Biochemist: The target is an OB domain-containing protein from Methanocella paludicola.

Target sequence: MSQVVRRSLQKFYSKKLNKPRVYVGRLGDISFYRKKDGYRVLVSDVSLETGEPIADHLWIRSEVLPQTMGLTIGDIIRFTGIVQNYRKEDGSMDFGVDVVQESFAKGVMAI

Starting minibinder: DEPFEVDGKKFKGSKDFERKSIEVAKKLATTEEAKAKIKNFEKAVKVLREILKEPKVFWRELRKVVRPLFGEEFLEEFAKALKEAAQ

Structure prediction before any mutation:
């Protein structure tokens, strides 16, 4: 399951396929990323808006707190984002999603 | 809770700064549009206090919350009133 999910994001990162996409997931922990003056938001049970599973957990980056859009931790949320890579603590690279233009909204899980 | 200083004004701590920020916003929110956004503001300020330790950063990020919710003119009055509330 996690390997399949990573292949989806890795595929989206390619030059030909890396475009904004709409995701849905459950809003989780938020932290501040001082070097970028932005927030890292953990989202769980992430899928594309169309229902394709993407990740059990995904860190997304946003310049705006989801709470300004009326969202609360635990809510199902919808956002538009672009896949980017980022460095993990152990120095290895992984994939995440950068949120586009404060696109957070309430969402509905497919099923 | 450590003493919390913003623009040379002192607050008893980050919880005091949060509380006074909310009180000032509620006092200034006189239109129905502004009143409707107070809940979003409260949620955002609480998150900011929980994740931001440095007063300068907290104040900067707080302004980034106020401006899109309430507008630039509100932000100017908010900043002025909040500084007065520290005294």
């Amino acid at each position: 399951m996690s390997q399949v999910v990573r292949r989806s994001l890795q595929k989206f990162y390619s030059k030909k396929l890396n475009k904004p996409r709409v995701y849905v997931g459950r809003l989780g922990d938020i932290s501040f990323y001082r070097k970028k003056d932005g927030y890292r938001v953990l989202v769980s049970d992430v899928s594309l808006e169309t229902g394709e599973p993407i990740a059990d957990h995904l860190w997304i980056r946003s310049e705006v707190l989801p709470q300004t859009m009326g969202l609360t931790i635990g809510d199902i949320i919808r956002f538009t984002g672009i896949v980017q890579n980022y460095r993990k603590e152990d120095g290895s690279m992984d994939f995440g999603v950068d949120v586009v233009q404060e696109s957070f909204a309430k969402g509905v899980m497919a099923i | 809770d450590e003493p919390f200083e913003v623009d040379g004004k002192k607050f008893k701590g980050s919880k005091d700064f949060e509380r006074k920020s909310i009180e000032v916003a509620k006092k200034l929110a006189t239109t129905e549009e502004a009143k409707a956004k107070i809940k979003n503001f409260e949620k955002a300020v609480k998150v900011l206090r929980e994740i931001l330790k440095e007063p300068k950063v907290f104040w900067r990020e707080l302004r980034k919350v106020v401006r899109p919710l309430f507008g630039e003119e509100f932000l100017e009055e908010f900043a002025k009133a909040l500084k007065e509330a520290a005294q």

All structures, and all verdicts on whether binding rises, falls or holds, are computed rather than measured.

What does leucine in place of Ala44, in the binder's helix 2, do?

Structural biologist: Predicted affinity decreases. Alanine only grazes the target's Leu65, Gln67 and Thr68, and the mutant cannot be placed reliably. There may be too little room for leucine.

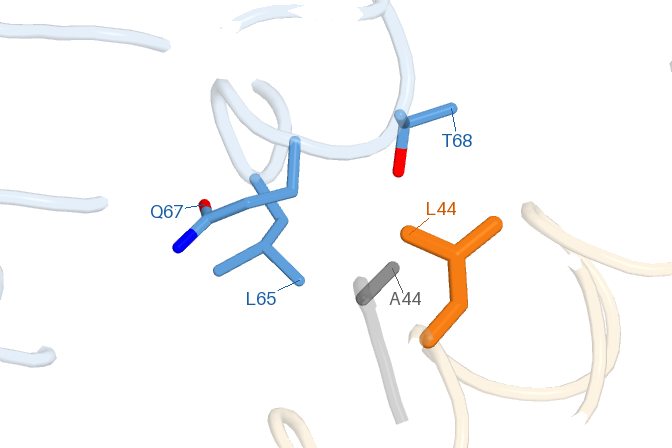
Leucine in place of Ala44 near target Leu65, Gln67 and Thr68, with the old side chain gray, the new one orange and target residues blue. Throughout, dashed lines are the polar contacts of just the one model drawn; the description keeps to bonds found in a majority of the models.

Biochemist: And glutamine in place of Glu54, in a loop?

Structural biologist: It is predicted to be tolerated, without gain, so the starting design remains our template. A salt bridge to target Arg34 becomes a hydrogen bond, suggesting the charge is dispensable.

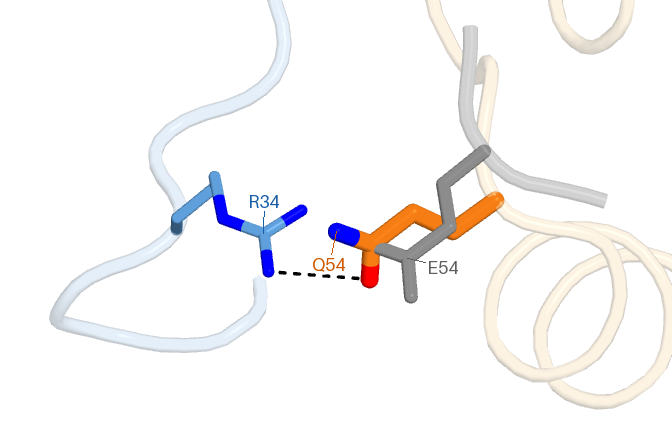
Glutamine in place of Glu54, beside target Arg34.

Biochemist: What about arginine in place of Glu54?

Structural biologist: Predicted affinity is again about the same. A positive charge now sits near target Arg34 at no evident cost, so the original salt bridge probably contributes little. Glu54 stays.

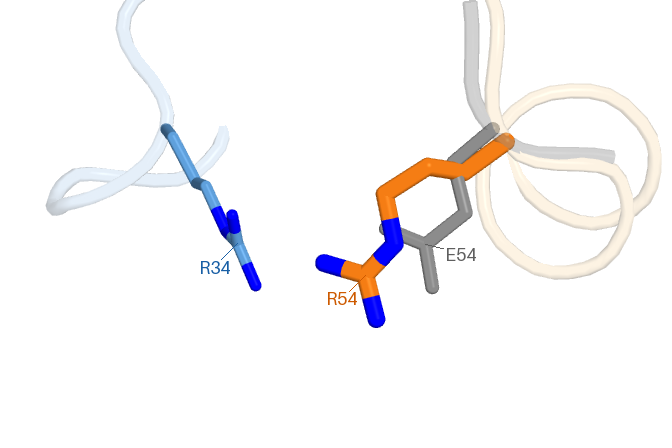
Arginine in place of Glu54, beside target Arg34.

Biochemist: Suppose leucine in place of Ala44 comes with aspartates in place of Arg60 and Glu61, in helix 3?

Structural biologist: That mutant is a far poorer predicted binder, with no dependable bound structure. Arg60 paired with target Asp37, which aspartate could repel. Glu61 reached target Phe32 and Tyr39, perhaps too far for a shorter side chain. Leucine was already unfavorable alone, and the aspartates' effects cannot be separated.

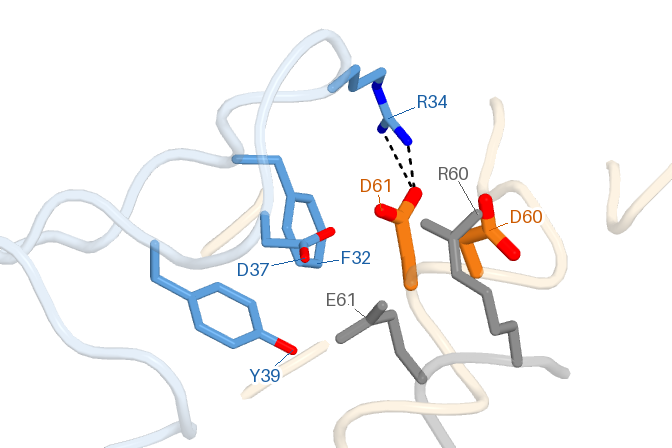
Aspartates in place of Arg60 and Glu61, with target Phe32, Arg34, Asp37 and Tyr39.

Biochemist: How about glutamine in place of Leu48, phenylalanine in place of Leu52 and methionine in place of Leu69?

Structural biologist: Together they are computed to be unfavorable. Leu48 in helix 2 rested against target Tyr39 and Leu65, loop residue Leu52 against target Phe32, and Leu69 in helix 3 brushed target Thr68. The new arrangement is uncertain. Polar glutamine may suit that hydrophobic patch poorly, but any of the three could be responsible.

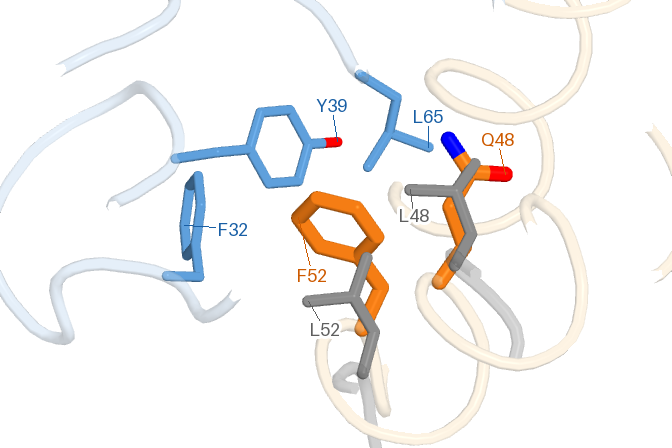
Glutamine in place of Leu48 and phenylalanine in place of Leu52, with target Phe32, Tyr39 and Leu65.

Biochemist: What happens with tyrosine in place of Asn40, in helix 2?

Structural biologist: Predicted affinity increases, and this becomes the template. Asparagine hydrogen-bonded to the backbone of target Thr68, whereas the ring lies against target Gln67 and Gly70. Elsewhere, binder Val47 gains contact with target Ile30, while binder Arg60 loses its salt bridge. The added packing may outweigh the lost polar contacts.

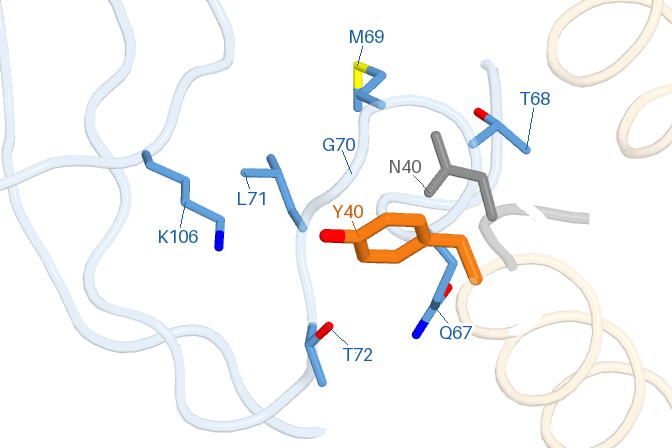
Tyrosine in place of Asn40, with target residues including Gln67, Thr68 and Gly70.

Biochemist: And tryptophan in place of Val47, leucine in place of Ile51 and tyrosine in place of Val57?

Structural biologist: The set is predicted to be severely damaging. In helix 2, Val47 met target Ile30, and Ile51 met target Ser31 and Tyr39. In helix 3, Val57 met target Phe32. No convincing complex emerges, possibly because large rings crowd sites that held valines, though no mutation is isolated.

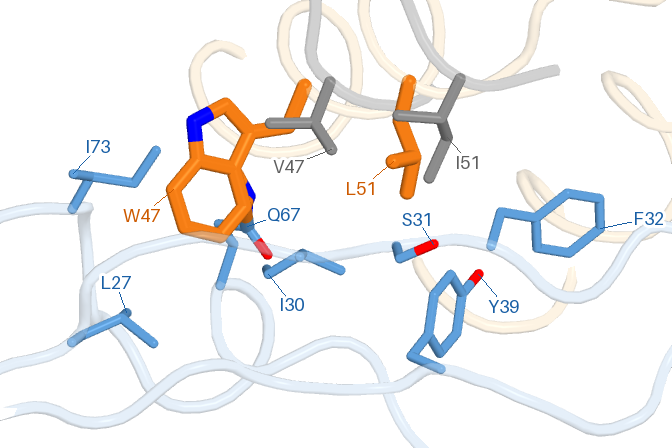
Tryptophan in place of Val47 and leucine in place of Ile51, with target residues including Ile30, Ser31 and Tyr39.

Biochemist: What does arginine in place of Lys64, in helix 3, give?

Structural biologist: A poorer predicted binder. Lysine only skimmed target Thr68, while arginine hydrogen-bonds to the backbone of target Glu63. These contacts don't explain the decline.

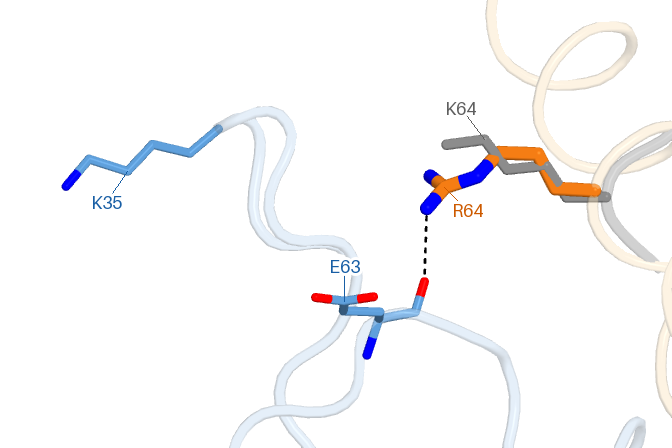
Arginine in place of Lys64, with target Lys35 and Glu63.

Biochemist: And tyrosine in place of Leu48?

Structural biologist: Predicted affinity decreases sharply. Leucine nestled against target Tyr39 and Leu65, and the mutant has no trustworthy placement. I infer that this patch prefers a compact aliphatic group to a larger, hydroxyl-tipped ring.

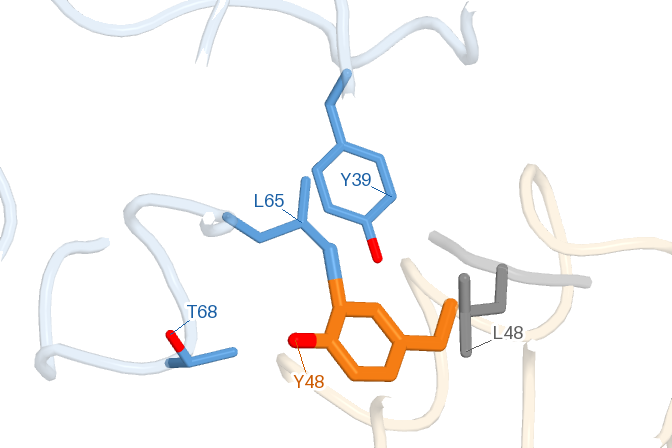
Tyrosine in place of Leu48, with target Tyr39, Leu65 and Thr68.

Biochemist: How does methionine in place of Ile51 fare?

Structural biologist: It is computed to be strongly unfavorable. Methionine keeps isoleucine's contacts with target Ser31 and Tyr39 and adds Ile30 and Phe32. Binder Arg60 regains its salt bridge, but binder Val47 loses target Ile30. That hardly explains so large a drop; perhaps branched isoleucine fits better than a flexible chain.

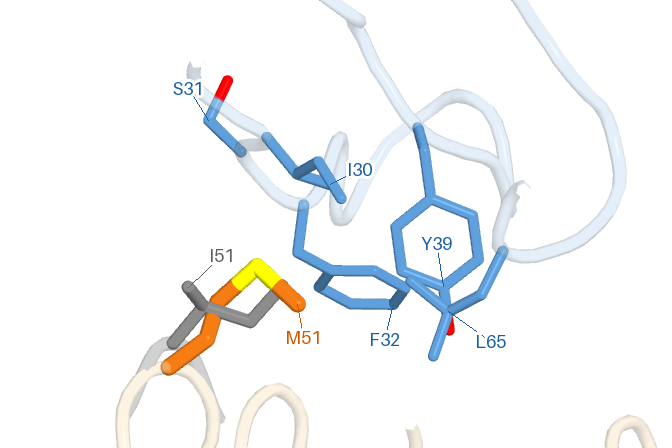
Methionine in place of Ile51, with target Ile30, Ser31, Phe32, Tyr39 and Leu65.

Biochemist: What about histidine in place of Glu61?

Structural biologist: It is predicted to be advantageous, and joins Tyr40 in the template. Glutamate lay against target Phe32 and hydrogen-bonded to Tyr39. Histidine both packs against and hydrogen-bonds to target Asp37 and Tyr39. Binder Ile51 also gains target Phe32, and binder Arg60 pairs with Asp37 again. Exchanging a negative charge near that aspartate for a hydrogen-bonding ring plausibly helps.

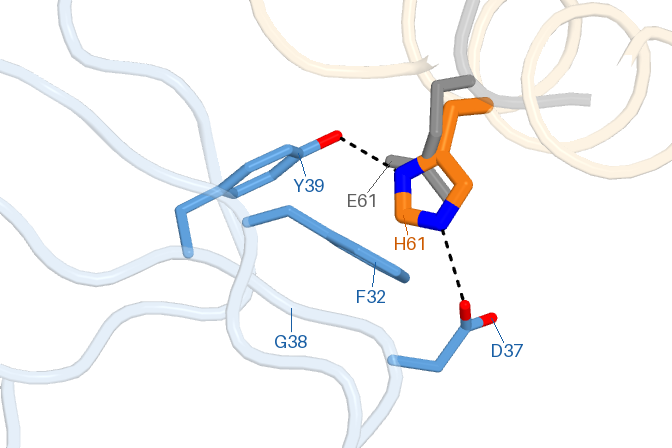
Histidine in place of Glu61, with target Phe32, Asp37, Gly38 and Tyr39.

Biochemist: And valine in place of Pro68, in helix 3?

Structural biologist: Predicted affinity holds about level, so the template is unchanged. Proline had no persistent target contact, and valine merely brushes target Thr68, suggesting a peripheral position.

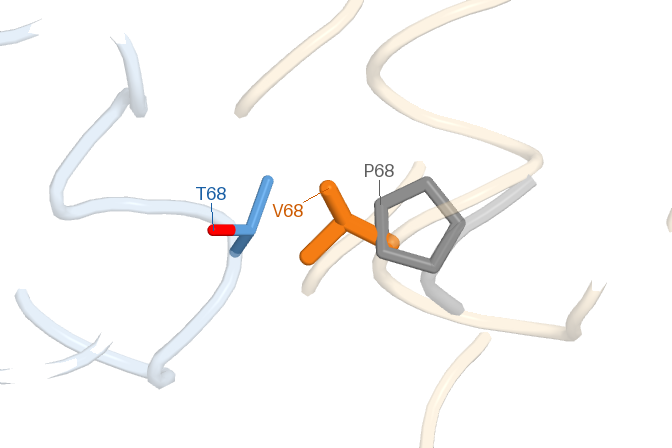
Valine in place of Pro68, near target Thr68.

Biochemist: What does leucine in place of Glu2 do?

Structural biologist: The mutation is computed to be neutral and isn't kept. Neither side chain at this loop position engages the target consistently.

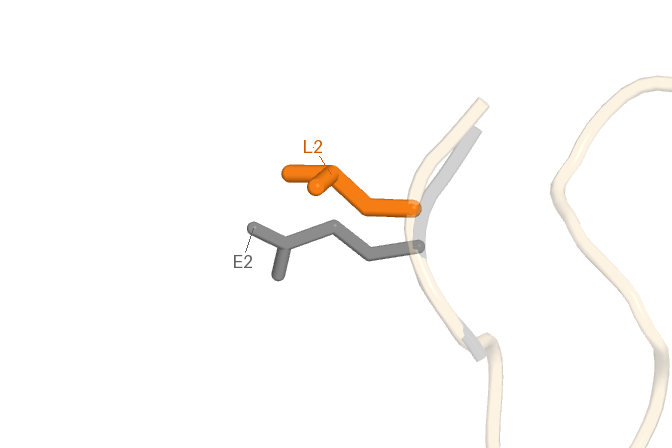
Leucine in place of Glu2, with no target residue near enough to draw.

Biochemist: How about lysine in place of Arg60?

Structural biologist: This mutant is a poorer predicted binder. Lysine keeps the salt bridge to target Asp37 and also lies against it, so charge alone seems insufficient. Arginine's broad guanidinium group may offer better hydrogen-bonding geometry.

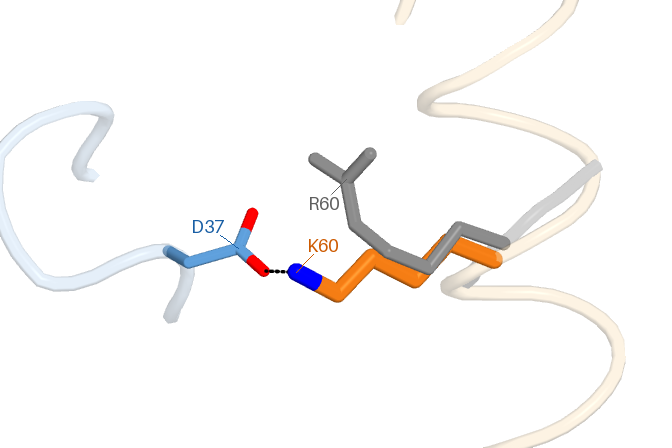
Lysine in place of Arg60, beside target Asp37.

Biochemist: What of glutamate in place of Lys43, phenylalanine in place of Arg60 and asparagine in place of Leu69?

Structural biologist: Predicted affinity decreases greatly. Lys43, in helix 2, lay along target Gln67 and hydrogen-bonded to Thr72, while Arg60 paired with target Asp37 and Leu69 leaned on target Thr68. The mutant's binding mode is unresolved. All three sites change chemistry, so the blame cannot be assigned.

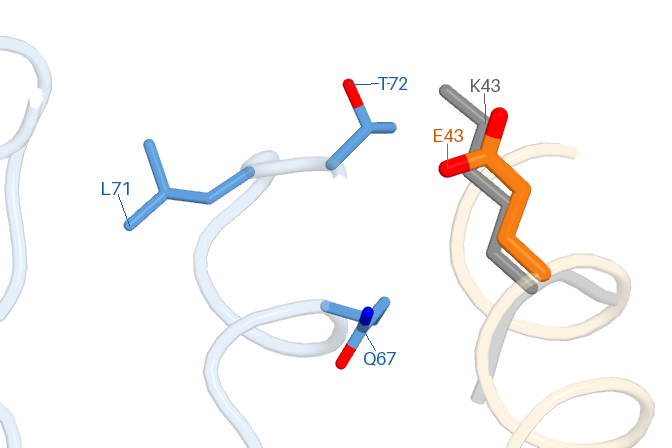
Glutamate in place of Lys43, with target Gln67, Leu71 and Thr72.

Biochemist: And leucine in place of Val47, arginine in place of Leu52 and leucine in place of Arg60?

Structural biologist: They are predicted to be very damaging, leaving no credible complex. Val47 contacted target Ile30 and Gln67, Leu52 target Phe32, and Arg60 target Asp37. Putting charge at a hydrophobic contact and removing a salt bridge could both hurt, but neither is isolated here.

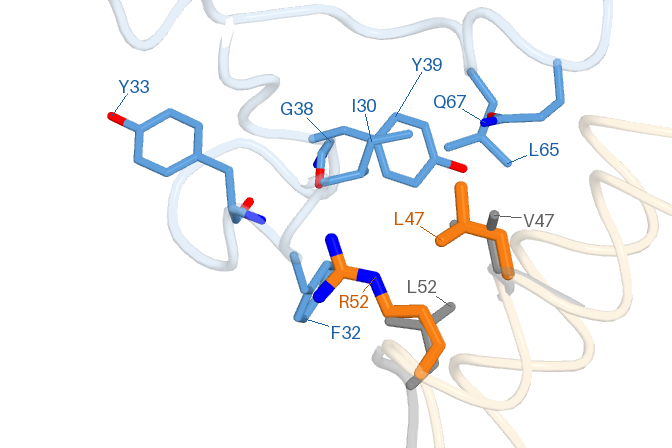
Leucine in place of Val47 and arginine in place of Leu52, overlaid on the template's pose, with target residues including Ile30, Phe32 and Gln67.

Biochemist: What about leucine in place of Glu2, lysine in place of Thr30 and asparagine in place of Tyr40?

Structural biologist: That is a better predicted binder and becomes the template. Binder loop positions 2 and 30 make no lasting target contact before or after. Tyrosine rested on target Gly70, whereas the restored asparagine lies against target Thr68 and hydrogen-bonds to its backbone. Binder Lys43 gains a hydrogen bond to the backbone of Gly70, and binder Val47 reaches target Leu65. Tyrosine was favored earlier and Leu2 alone was neutral, so context may matter, but no single mutation can take the credit.

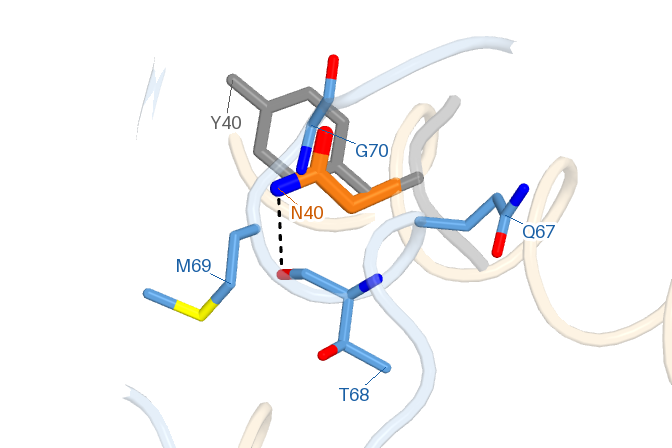
Asparagine in place of Tyr40, with target Gln67, Thr68, Met69 and Gly70.

Biochemist: Which design is best overall?

Structural biologist: That one, which differs from the start by Leu2, Lys30 and His61. It is a far better predicted binder than the starting design, with a confidently modelled interface.

Its sequence: DLPFEVDGKKFKGSKDFERKSIEVAKKLAKTEEAKAKIKNFEKAVKVLREILKEPKVFWRHLRKVVRPLFGEEFLEEFAKALKEAAQ

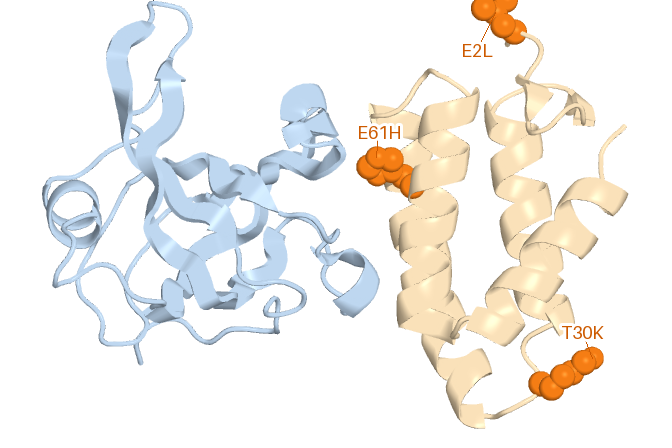
The whole final complex, with the target pale blue, the binder pale orange and side chains that differ from the start as orange spheres.

Biochemist: So what does this target want from a binder?

Structural biologist: The predictions favor a core of branched aliphatic side chains: binder Val47, Leu48 and Ile51 against the target's Ile30, Tyr39 and Leu65 patch. Around it, binder Leu52 and Val57 cover target Phe32, and binder Val65 and Leu69 meet target Thr68.

They also favor particular polar partners. The binder's His61 hydrogen-bonds to target Asp37 and Tyr39, while its Arg60 and Lys64 form salt bridges with that aspartate. Its Asn40 and Lys43 supply hydrogen bonds to target Thr68, Gly70 and Thr72, although tyrosine at 40 also served in an earlier template.

Binder positions 2, 54 and 68 tolerate the changes tried. The predictions disfavor extra bulk at 44, tyrosine at 48, methionine at 51, and even exchanging arginine and lysine at 60 or 64, however many contacts the new side chain appears to add.